Fitting a nanobody to a helical face of a bacterial monooxygenase

A helix that mixes charged and nonpolar side chains poses a chemical problem: a binder must cover the greasy parts without stranding charges away from water. The site here, on a bacterial antibiotic biosynthesis monooxygenase, is such a surface with a loop beside it. All structures and binding effects below come from evaluating computer models, not from measurement.

Target sequence: MIARTWNGRVPAHHADGFERHLLATGVAEAARLAGYAGAQILRDEANGHVEFRLITYWDDWAAIRRFAGEELTAAVLYPGDEAYELIPGTTVRHHLVSFGHPLTERPDAA

Starting nanobody: QVQLQESGGGLVQAGGSLRLSCAASGSISSSNAMGWYRQAPGKQREFVAISILEYTDYAGSVKGRFTISRDNAKNTVYLQMNSLEPEDTAVYYCNVFFDREFYWGQGTQVTVSA

Co-folded model of the target and the binder:
Amino acid sequence: MIARTWNGRVPAHHADGFERHLLATGVAEAARLAGYAGAQILRDEANGHVEFRLITYWDDWAAIRRFAGEELTAAVLYPGDEAYELIPGTTVRHHLVSFGHPLTERPDAA
Amino acid sequence: QVQLQESGGGLVQAGGSLRLSCAASGSISSSNAMGWYRQAPGKQREFVAISILEYTDYAGSVKGRFTISRDNAKNTVYLQMNSLEPEDTAVYYCNVFFDREFYWGQGTQVTVSA
């Protein structure tokens, strides 16, 4: 299993909208492909911005090539990103997953 | 290419309910993200609800009153709108993300009278 990590940041007032956008574009597109194994979105807020980290999990490199094409370290960017004033990472990192424990599902905050 | 058609809009009294439908044509699958947005006169289009995989999310102003659901066999998304308020008056738009593009319907008018 391989983790593919992308980073980008937006102004804090765009953060909730951008997260929905990222789910609808990057996560949903990845999830349609054979060999997709899951995703996580992480947030860190500082200085009026929110930094996003999207981690997608894949069975193998062939699965990642189906998503990202031949330039594996290039970020996949989507139309509409600019509406959120996104400062995108243009490259991604890949790591072999050596251990994983399933996350416990959390109820939505009220 | 994807075509979207909304239906189910209309005039309703405050406290009433409506169910919107959006049928998608073309080669979309059940895993494509589908959502609802609305635009009131003189305002910008705003997010209402989204269905992505088995995940749903709502704007804070409609949480608990609106429910998005999906019939994957029909490529159709629904918006059940309960406890409608005059502030819910808008044109409601459906969208889908497909083949790295967003597609939008023409909209359906919802009018909530006091």

Residues are numbered sequentially along each chain, not by an antibody scheme. Each step makes replacements in the baseline, the best nanobody so far.

What happens with Ser31→Asn in CDR1 and Arg100→Pro in CDR3? Ser31 rests against target Arg32, while Arg100 forms a salt bridge with target Glu29 and a hydrogen bond to the target's Phe67 backbone. Predicted binding is far weaker, with no reliable pose. Proline can supply neither of arginine's bonds and restricts the loop, which may contribute.

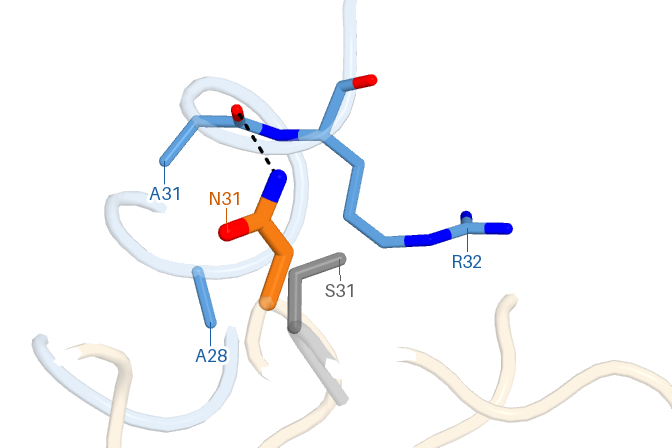
Ser31→Asn near target Ala28, Ala31 and Arg32, with the old side chain gray, the new one orange and target residues blue. Dashes in these pictures mark polar contacts in a single prediction; the text goes by what most predictions agree on, which may be fewer bonds.

How do Ser29→Asp, Ala33→Val and Arg100→Val fare together? In CDR1, Ser29 grazes target Arg32 and Ala33 sits against target Ala24; Arg100 pairs with Glu29. Predicted affinity falls sharply. No dependable complex emerges, so the lost charge cannot be separated from the CDR1 changes.

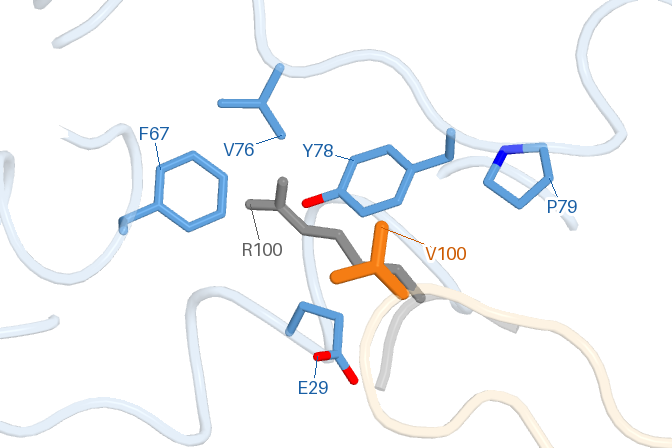
Arg100→Val with target Glu29, Phe67 and Tyr78.

What about Leu53→Arg in CDR2 with Phe102→Pro in CDR3? Leu53 brushes target Ala31, and Phe102 lies against target His21 and Thr25. The pair is predicted to weaken binding. Arg53 hydrogen-bonds to the Ala31 backbone, but Pro102 only skims target Pro79, and binder Phe97 trades target Tyr78 for His21. The new bond probably cannot repay the missing ring.

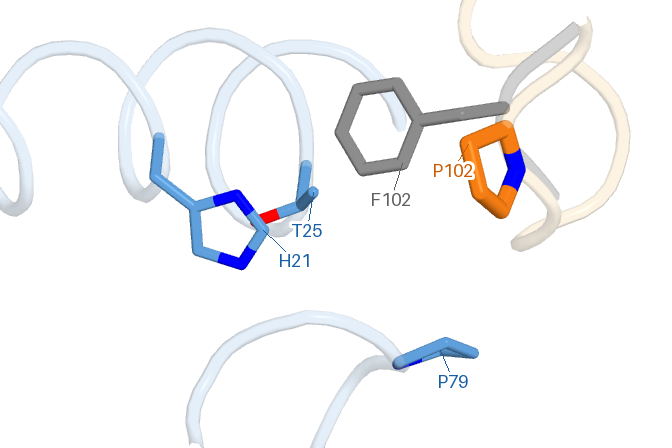
Phe102→Pro with target His21, Thr25 and Pro79.

What follows from Leu53→Pro and the charge reversal Arg100→Glu? Leu53 lies at the edge of target Ala31, and Arg100 bonds to Glu29 and Phe67. Predicted affinity falls. The nanobody shifts, setting Pro53 against Ala31 and Glu100 against target Pro79, while binder Asn32 leaves target Arg32. Repulsion from Glu29 could explain the move.

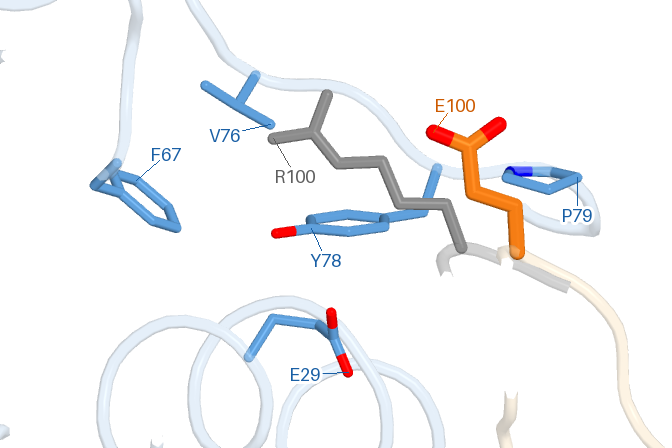
Arg100→Glu with target Glu29, Phe67 and Pro79.

Where do Tyr55→Gln in CDR2 and Arg100→Tyr lead? Tyr55 covers target Leu23, and Arg100 holds Glu29. Predicted binding is much weaker, and the model finds no trustworthy placement. A nonpolar contact and a charge pair are both at stake, and either could matter.

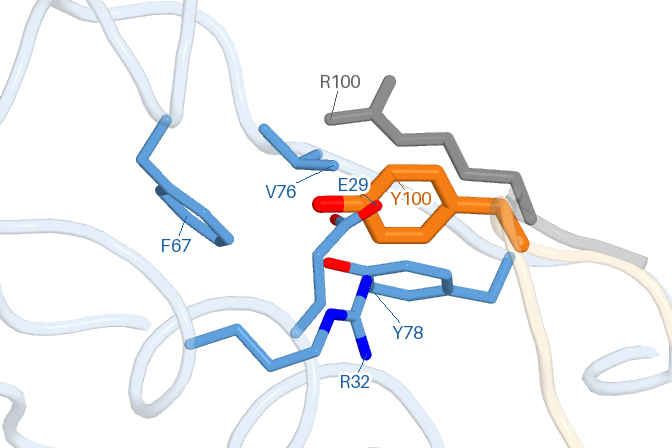
Arg100→Tyr, overlaid on the earlier pose, with target Glu29, Arg32 and Phe67.

What do Asn32→Val in CDR1 and Ile50→Leu in CDR2 do? Asn32 leans on target Arg32, and Ile50 just reaches target Ala24. They are predicted to strengthen binding, and both enter the baseline. Val32 meets Ala28 as well as Arg32, and Leu50 meets Leu23. Binder Ile52, Phe97 and Phe98 gain target Val27, Pro79 and Arg32 respectively, although Ser31 and Ala33 lose their contacts. A better nonpolar fit along the helix is the likely reason.

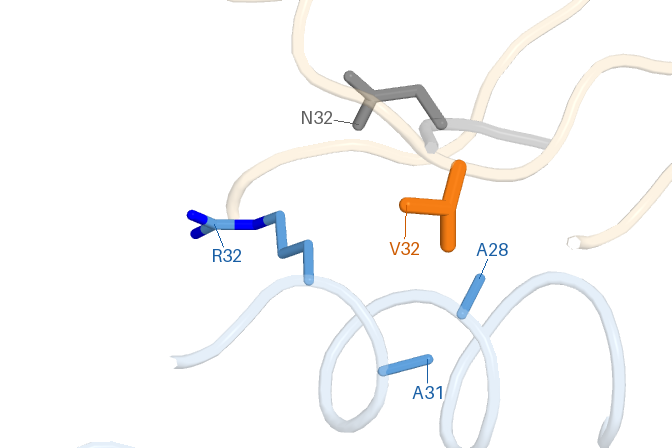
Asn32→Val with target Ala28, Ala31 and Arg32.

How does CDR3 respond to Phe97→Tyr and Phe102→Met? Phe97 spans target Thr25, Glu29, Tyr78 and Pro79, while Phe102 touches His21, Thr25 and Pro79. Predicted affinity drops. Tyr97 touches only Ala24 and Thr25, and Met102 finds no stable partner. Losing hold of the target's loop plausibly accounts for the decline.

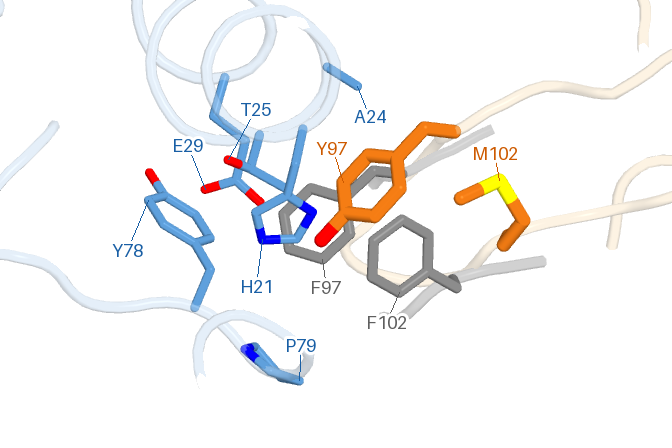
Phe97→Tyr and Phe102→Met with target His21, Thr25, Tyr78 and Pro79.

What comes of Leu53→Met with Phe102→Gln? Leu53 now rests on target Ala31, and Phe102 on His21, Thr25 and Pro79. The combination is predicted to weaken binding greatly. Met53 keeps Ala31, but Gln102 makes no lasting contact, and binder Ile52 loses Leu23 and Val27. Like proline and methionine, glutamine seems unable to stand in for a flat ring against His21.

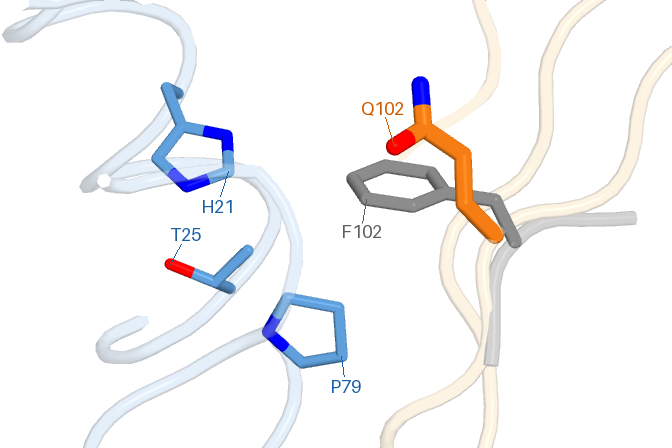
Phe102→Gln with target His21, Thr25 and Pro79.

What is the effect of Val32→Asn with Ile52→Phe in CDR2? Val32 touches target Ala28 and Arg32, and Ile52 covers Leu23, Val27 and Ala28. Predicted binding is weaker. Phe52 keeps the same partners, whereas Asn32 disengages and binder Phe98 loses Arg32. This suggests that the cost lies at position 32, though neither replacement is isolated.

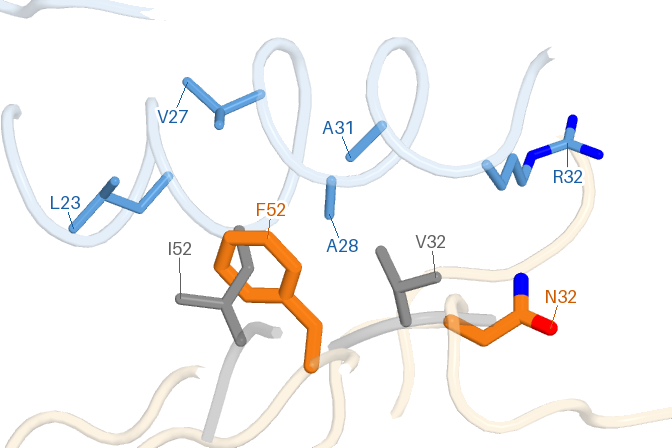
Ile52→Phe and Val32→Asn with target Leu23, Val27, Ala28 and Arg32.

How do the smaller side chains of Ile52→Val and Phe97→Asn perform? Ile52 covers the target's Leu23 patch, and Phe97 links its helix and loop. Predicted affinity falls steeply. Val52 no longer reaches Val27, and Asn97 hydrogen-bonds to the Ala24 backbone but leaves the loop. Binder Asp99 approaches the like-charged Glu29 as Arg100's salt bridge breaks. Poorer packing and repulsion probably combine.

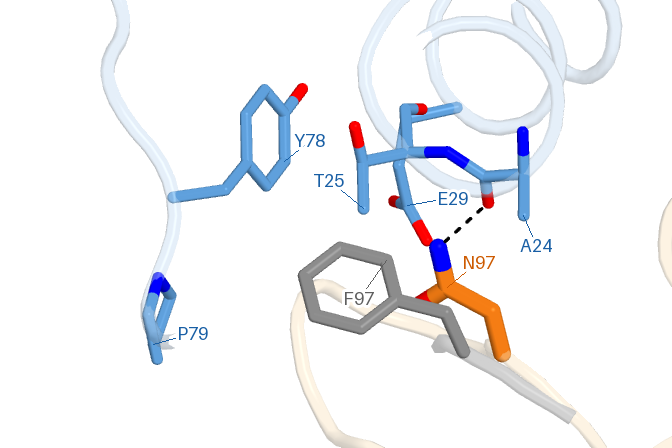
Phe97→Asn with target Ala24, Thr25, Glu29 and Tyr78.

And Val32→Leu with Phe97→His? Val32 sits by target Ala28 and Arg32, and Phe97 stretches from Thr25 to Pro79. Predicted binding is far weaker. Leu32 trades Ala28 for Ala31, while His97 keeps Tyr78 and hydrogen-bonds to Glu29 and the Ala24 backbone. Again Asp99 nears Glu29 and Arg100's salt bridge is lost, so the new hydrogen bonds may come at the price of a worse charge arrangement.

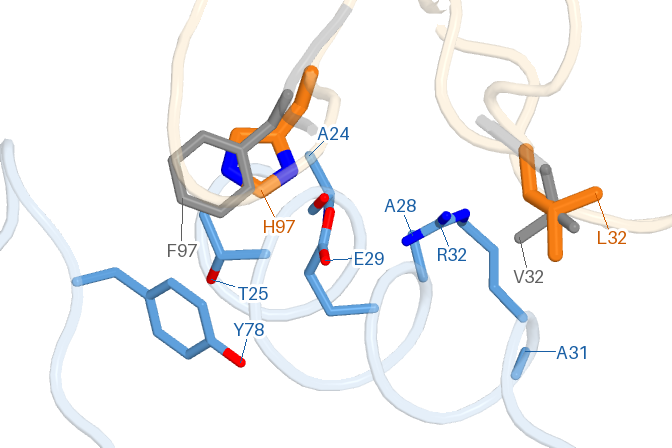
Phe97→His and Val32→Leu with target Ala24, Glu29, Arg32 and Tyr78.

What results from Ser31→Thr, Leu50→Phe and Ile52→Phe? Ser31 has no steady partner, Leu50 touches target Leu23, and Ile52 covers Leu23, Val27 and Ala28. Predicted affinity rises, and all three join the baseline. Phe50 spreads over Arg20, Leu23 and Ala24, Phe52 keeps isoleucine's partners, and Thr31 lightly touches Ala28, Ala31 and Arg32. Neighboring rings probably bury more of the helix, though the credit belongs to the set.

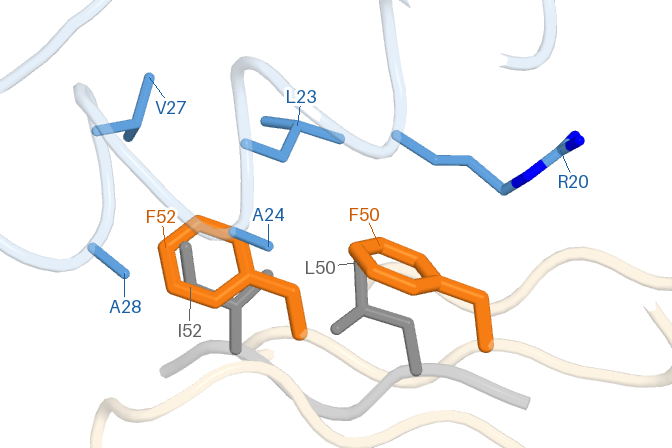
Ile52→Phe and Leu50→Phe with target Arg20, Leu23, Ala24 and Val27.

What changes with Tyr55→Arg and Phe102→Tyr? Tyr55 lies on target Leu23, and Phe102 on His21. Predicted binding is stronger, and both are carried forward. Arg55 keeps Leu23 and forms a salt bridge with target Glu19, while Tyr102 stays against His21 and hydrogen-bonds to it. Each adds a polar bond while preserving packing, which likely explains the gain. Arg100's salt bridge with Glu29 disappears, so it is evidently not essential here.

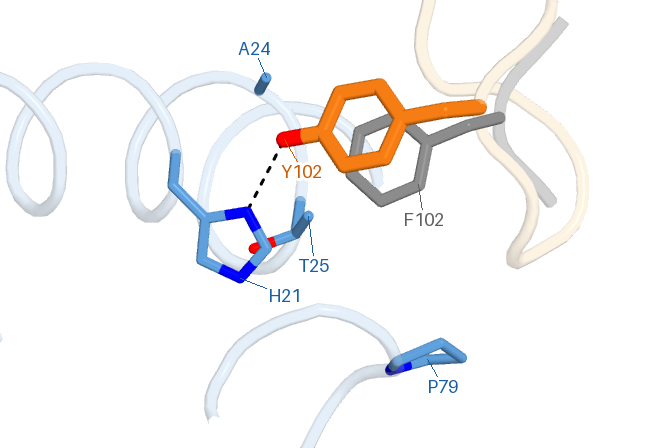
Phe102→Tyr with target His21, Ala24 and Thr25.

How do Phe50→Tyr, Phe52→Tyr and Phe97→Leu work out? Phe50 covers target Arg20 and Leu23; Phe52 covers Leu23, Val27 and Ala28; Phe97 touches Ala24, Thr25 and Tyr78. They are predicted to weaken binding severely, leaving no credible pose. Hydroxyls may be costly to bury here, but the ring lost at position 97 could also be responsible.

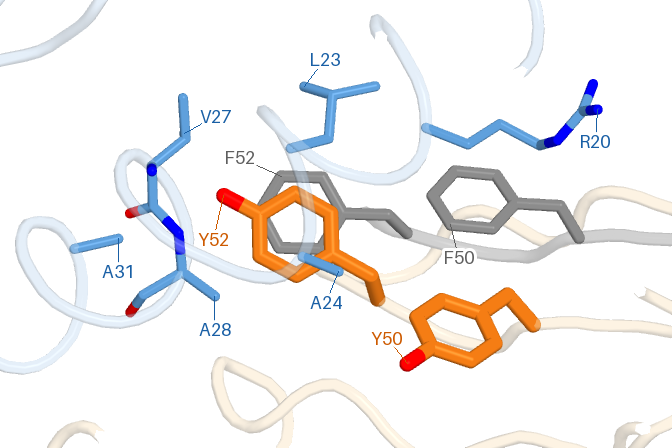
Phe52→Tyr and Phe50→Tyr with target Arg20, Leu23, Val27 and Ala28.

What if Val32→Trp accompanies Phe50→Tyr? Val32 now only grazes target Arg32, and Phe50 lies across Arg20 and Leu23. Predicted affinity plunges. With no settled pose, the contacts offer no explanation; tryptophan's bulk and the added hydroxyl are both candidates.

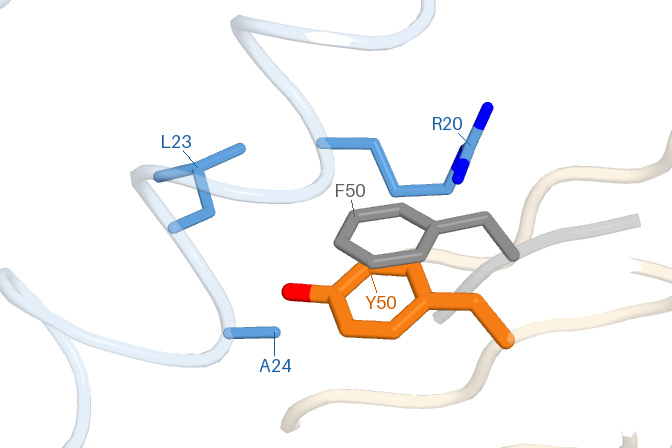
Phe50→Tyr with target Arg20, Leu23 and Ala24.

And if Phe50→Tyr comes with Thr31→Phe? Thr31 touches target Ala31 and Arg32, with a backbone hydrogen bond to the latter, while Phe50 covers Arg20 and Leu23. Predicted binding is much weaker. Phe31 finds no steady partner, Tyr50 trades Leu23 for Ala24, and binder Arg100 loses a hydrogen bond to the target's Leu77 backbone. Tyr50 recurs in large predicted losses, suggesting that its hydroxyl suits this patch poorly, although it never appears alone.

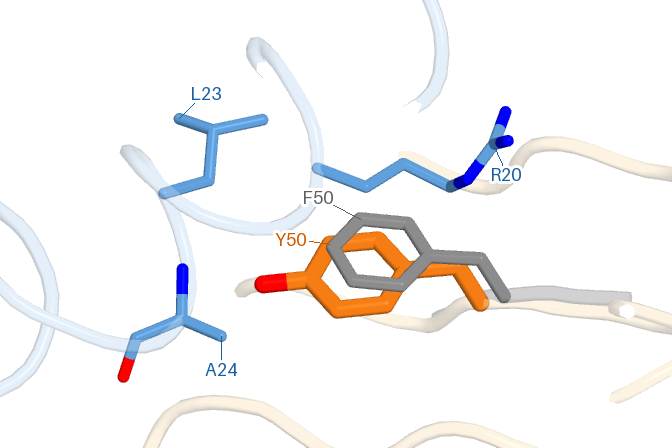
Phe50→Tyr beside target Arg20, Leu23 and Ala24.

What do Phe50→Gln and Arg100→Gly bring? Phe50 packs across target Arg20 and Leu23, and Arg100 bonds to the Leu77 backbone. Predicted affinity falls a long way, and no convincing complex forms. Glutamine likely covers Leu23 poorly, and glycine has no side chain to reach the target's loop.

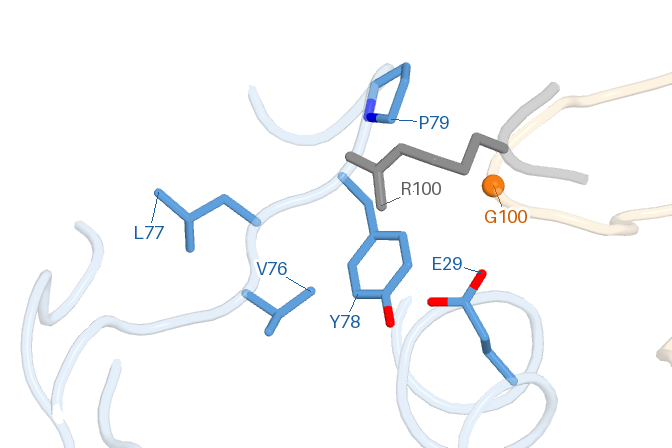
Arg100→Gly, overlaid on the earlier pose, with target Glu29, Leu77 and Tyr78.

The best design carries Ser31→Thr, Asn32→Val, Ile50→Phe, Ile52→Phe, Tyr55→Arg and Phe102→Tyr. Its predicted binding is far stronger than the starting nanobody's, and its interface is modelled with confidence.

Final sequence: QVQLQESGGGLVQAGGSLRLSCAASGSISSTVAMGWYRQAPGKQREFVAFSFLERTDYAGSVKGRFTISRDNAKNTVYLQMNSLEPEDTAVYYCNVFFDREYYWGQGTQVTVSA

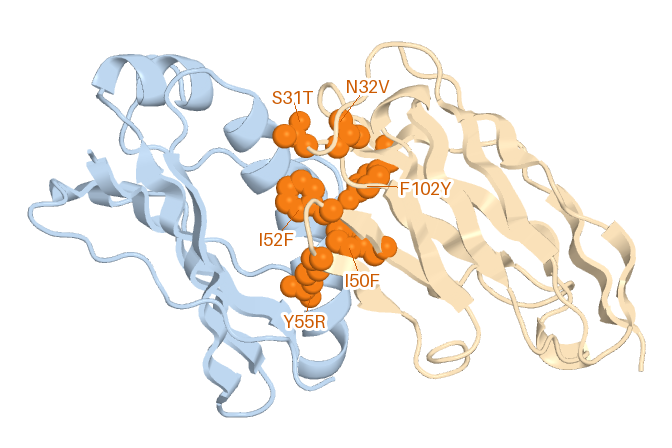
The final complex, with the target pale blue, the binder pale orange and side chains that differ from the start as orange spheres.

Against this target, the predictions favor a nonpolar core with polar bonds around it. Binder Phe50 and Phe52 cover the helix around Leu23, Val27 and Ala28, and Phe97 links Ala24 and Thr25 to Tyr78. At the rim, Arg55 pairs with target Glu19, Asp57 with Arg20, and Tyr102 with His21, while Arg100 reaches the target's loop. Modest side chains, Thr31 and Val32, suit the end near target Arg32. The unchanged Phe47 and Phe98 cover Arg20 and Arg32 respectively.

The predictions disfavor polar groups at binder positions 50 and 97, bulky rings at 31 and 32, a nonaromatic residue at 102, removal of Arg100, and negative charge near target Glu29. Because every step combines replacements, these preferences are inferred from patterns rather than from isolated effects.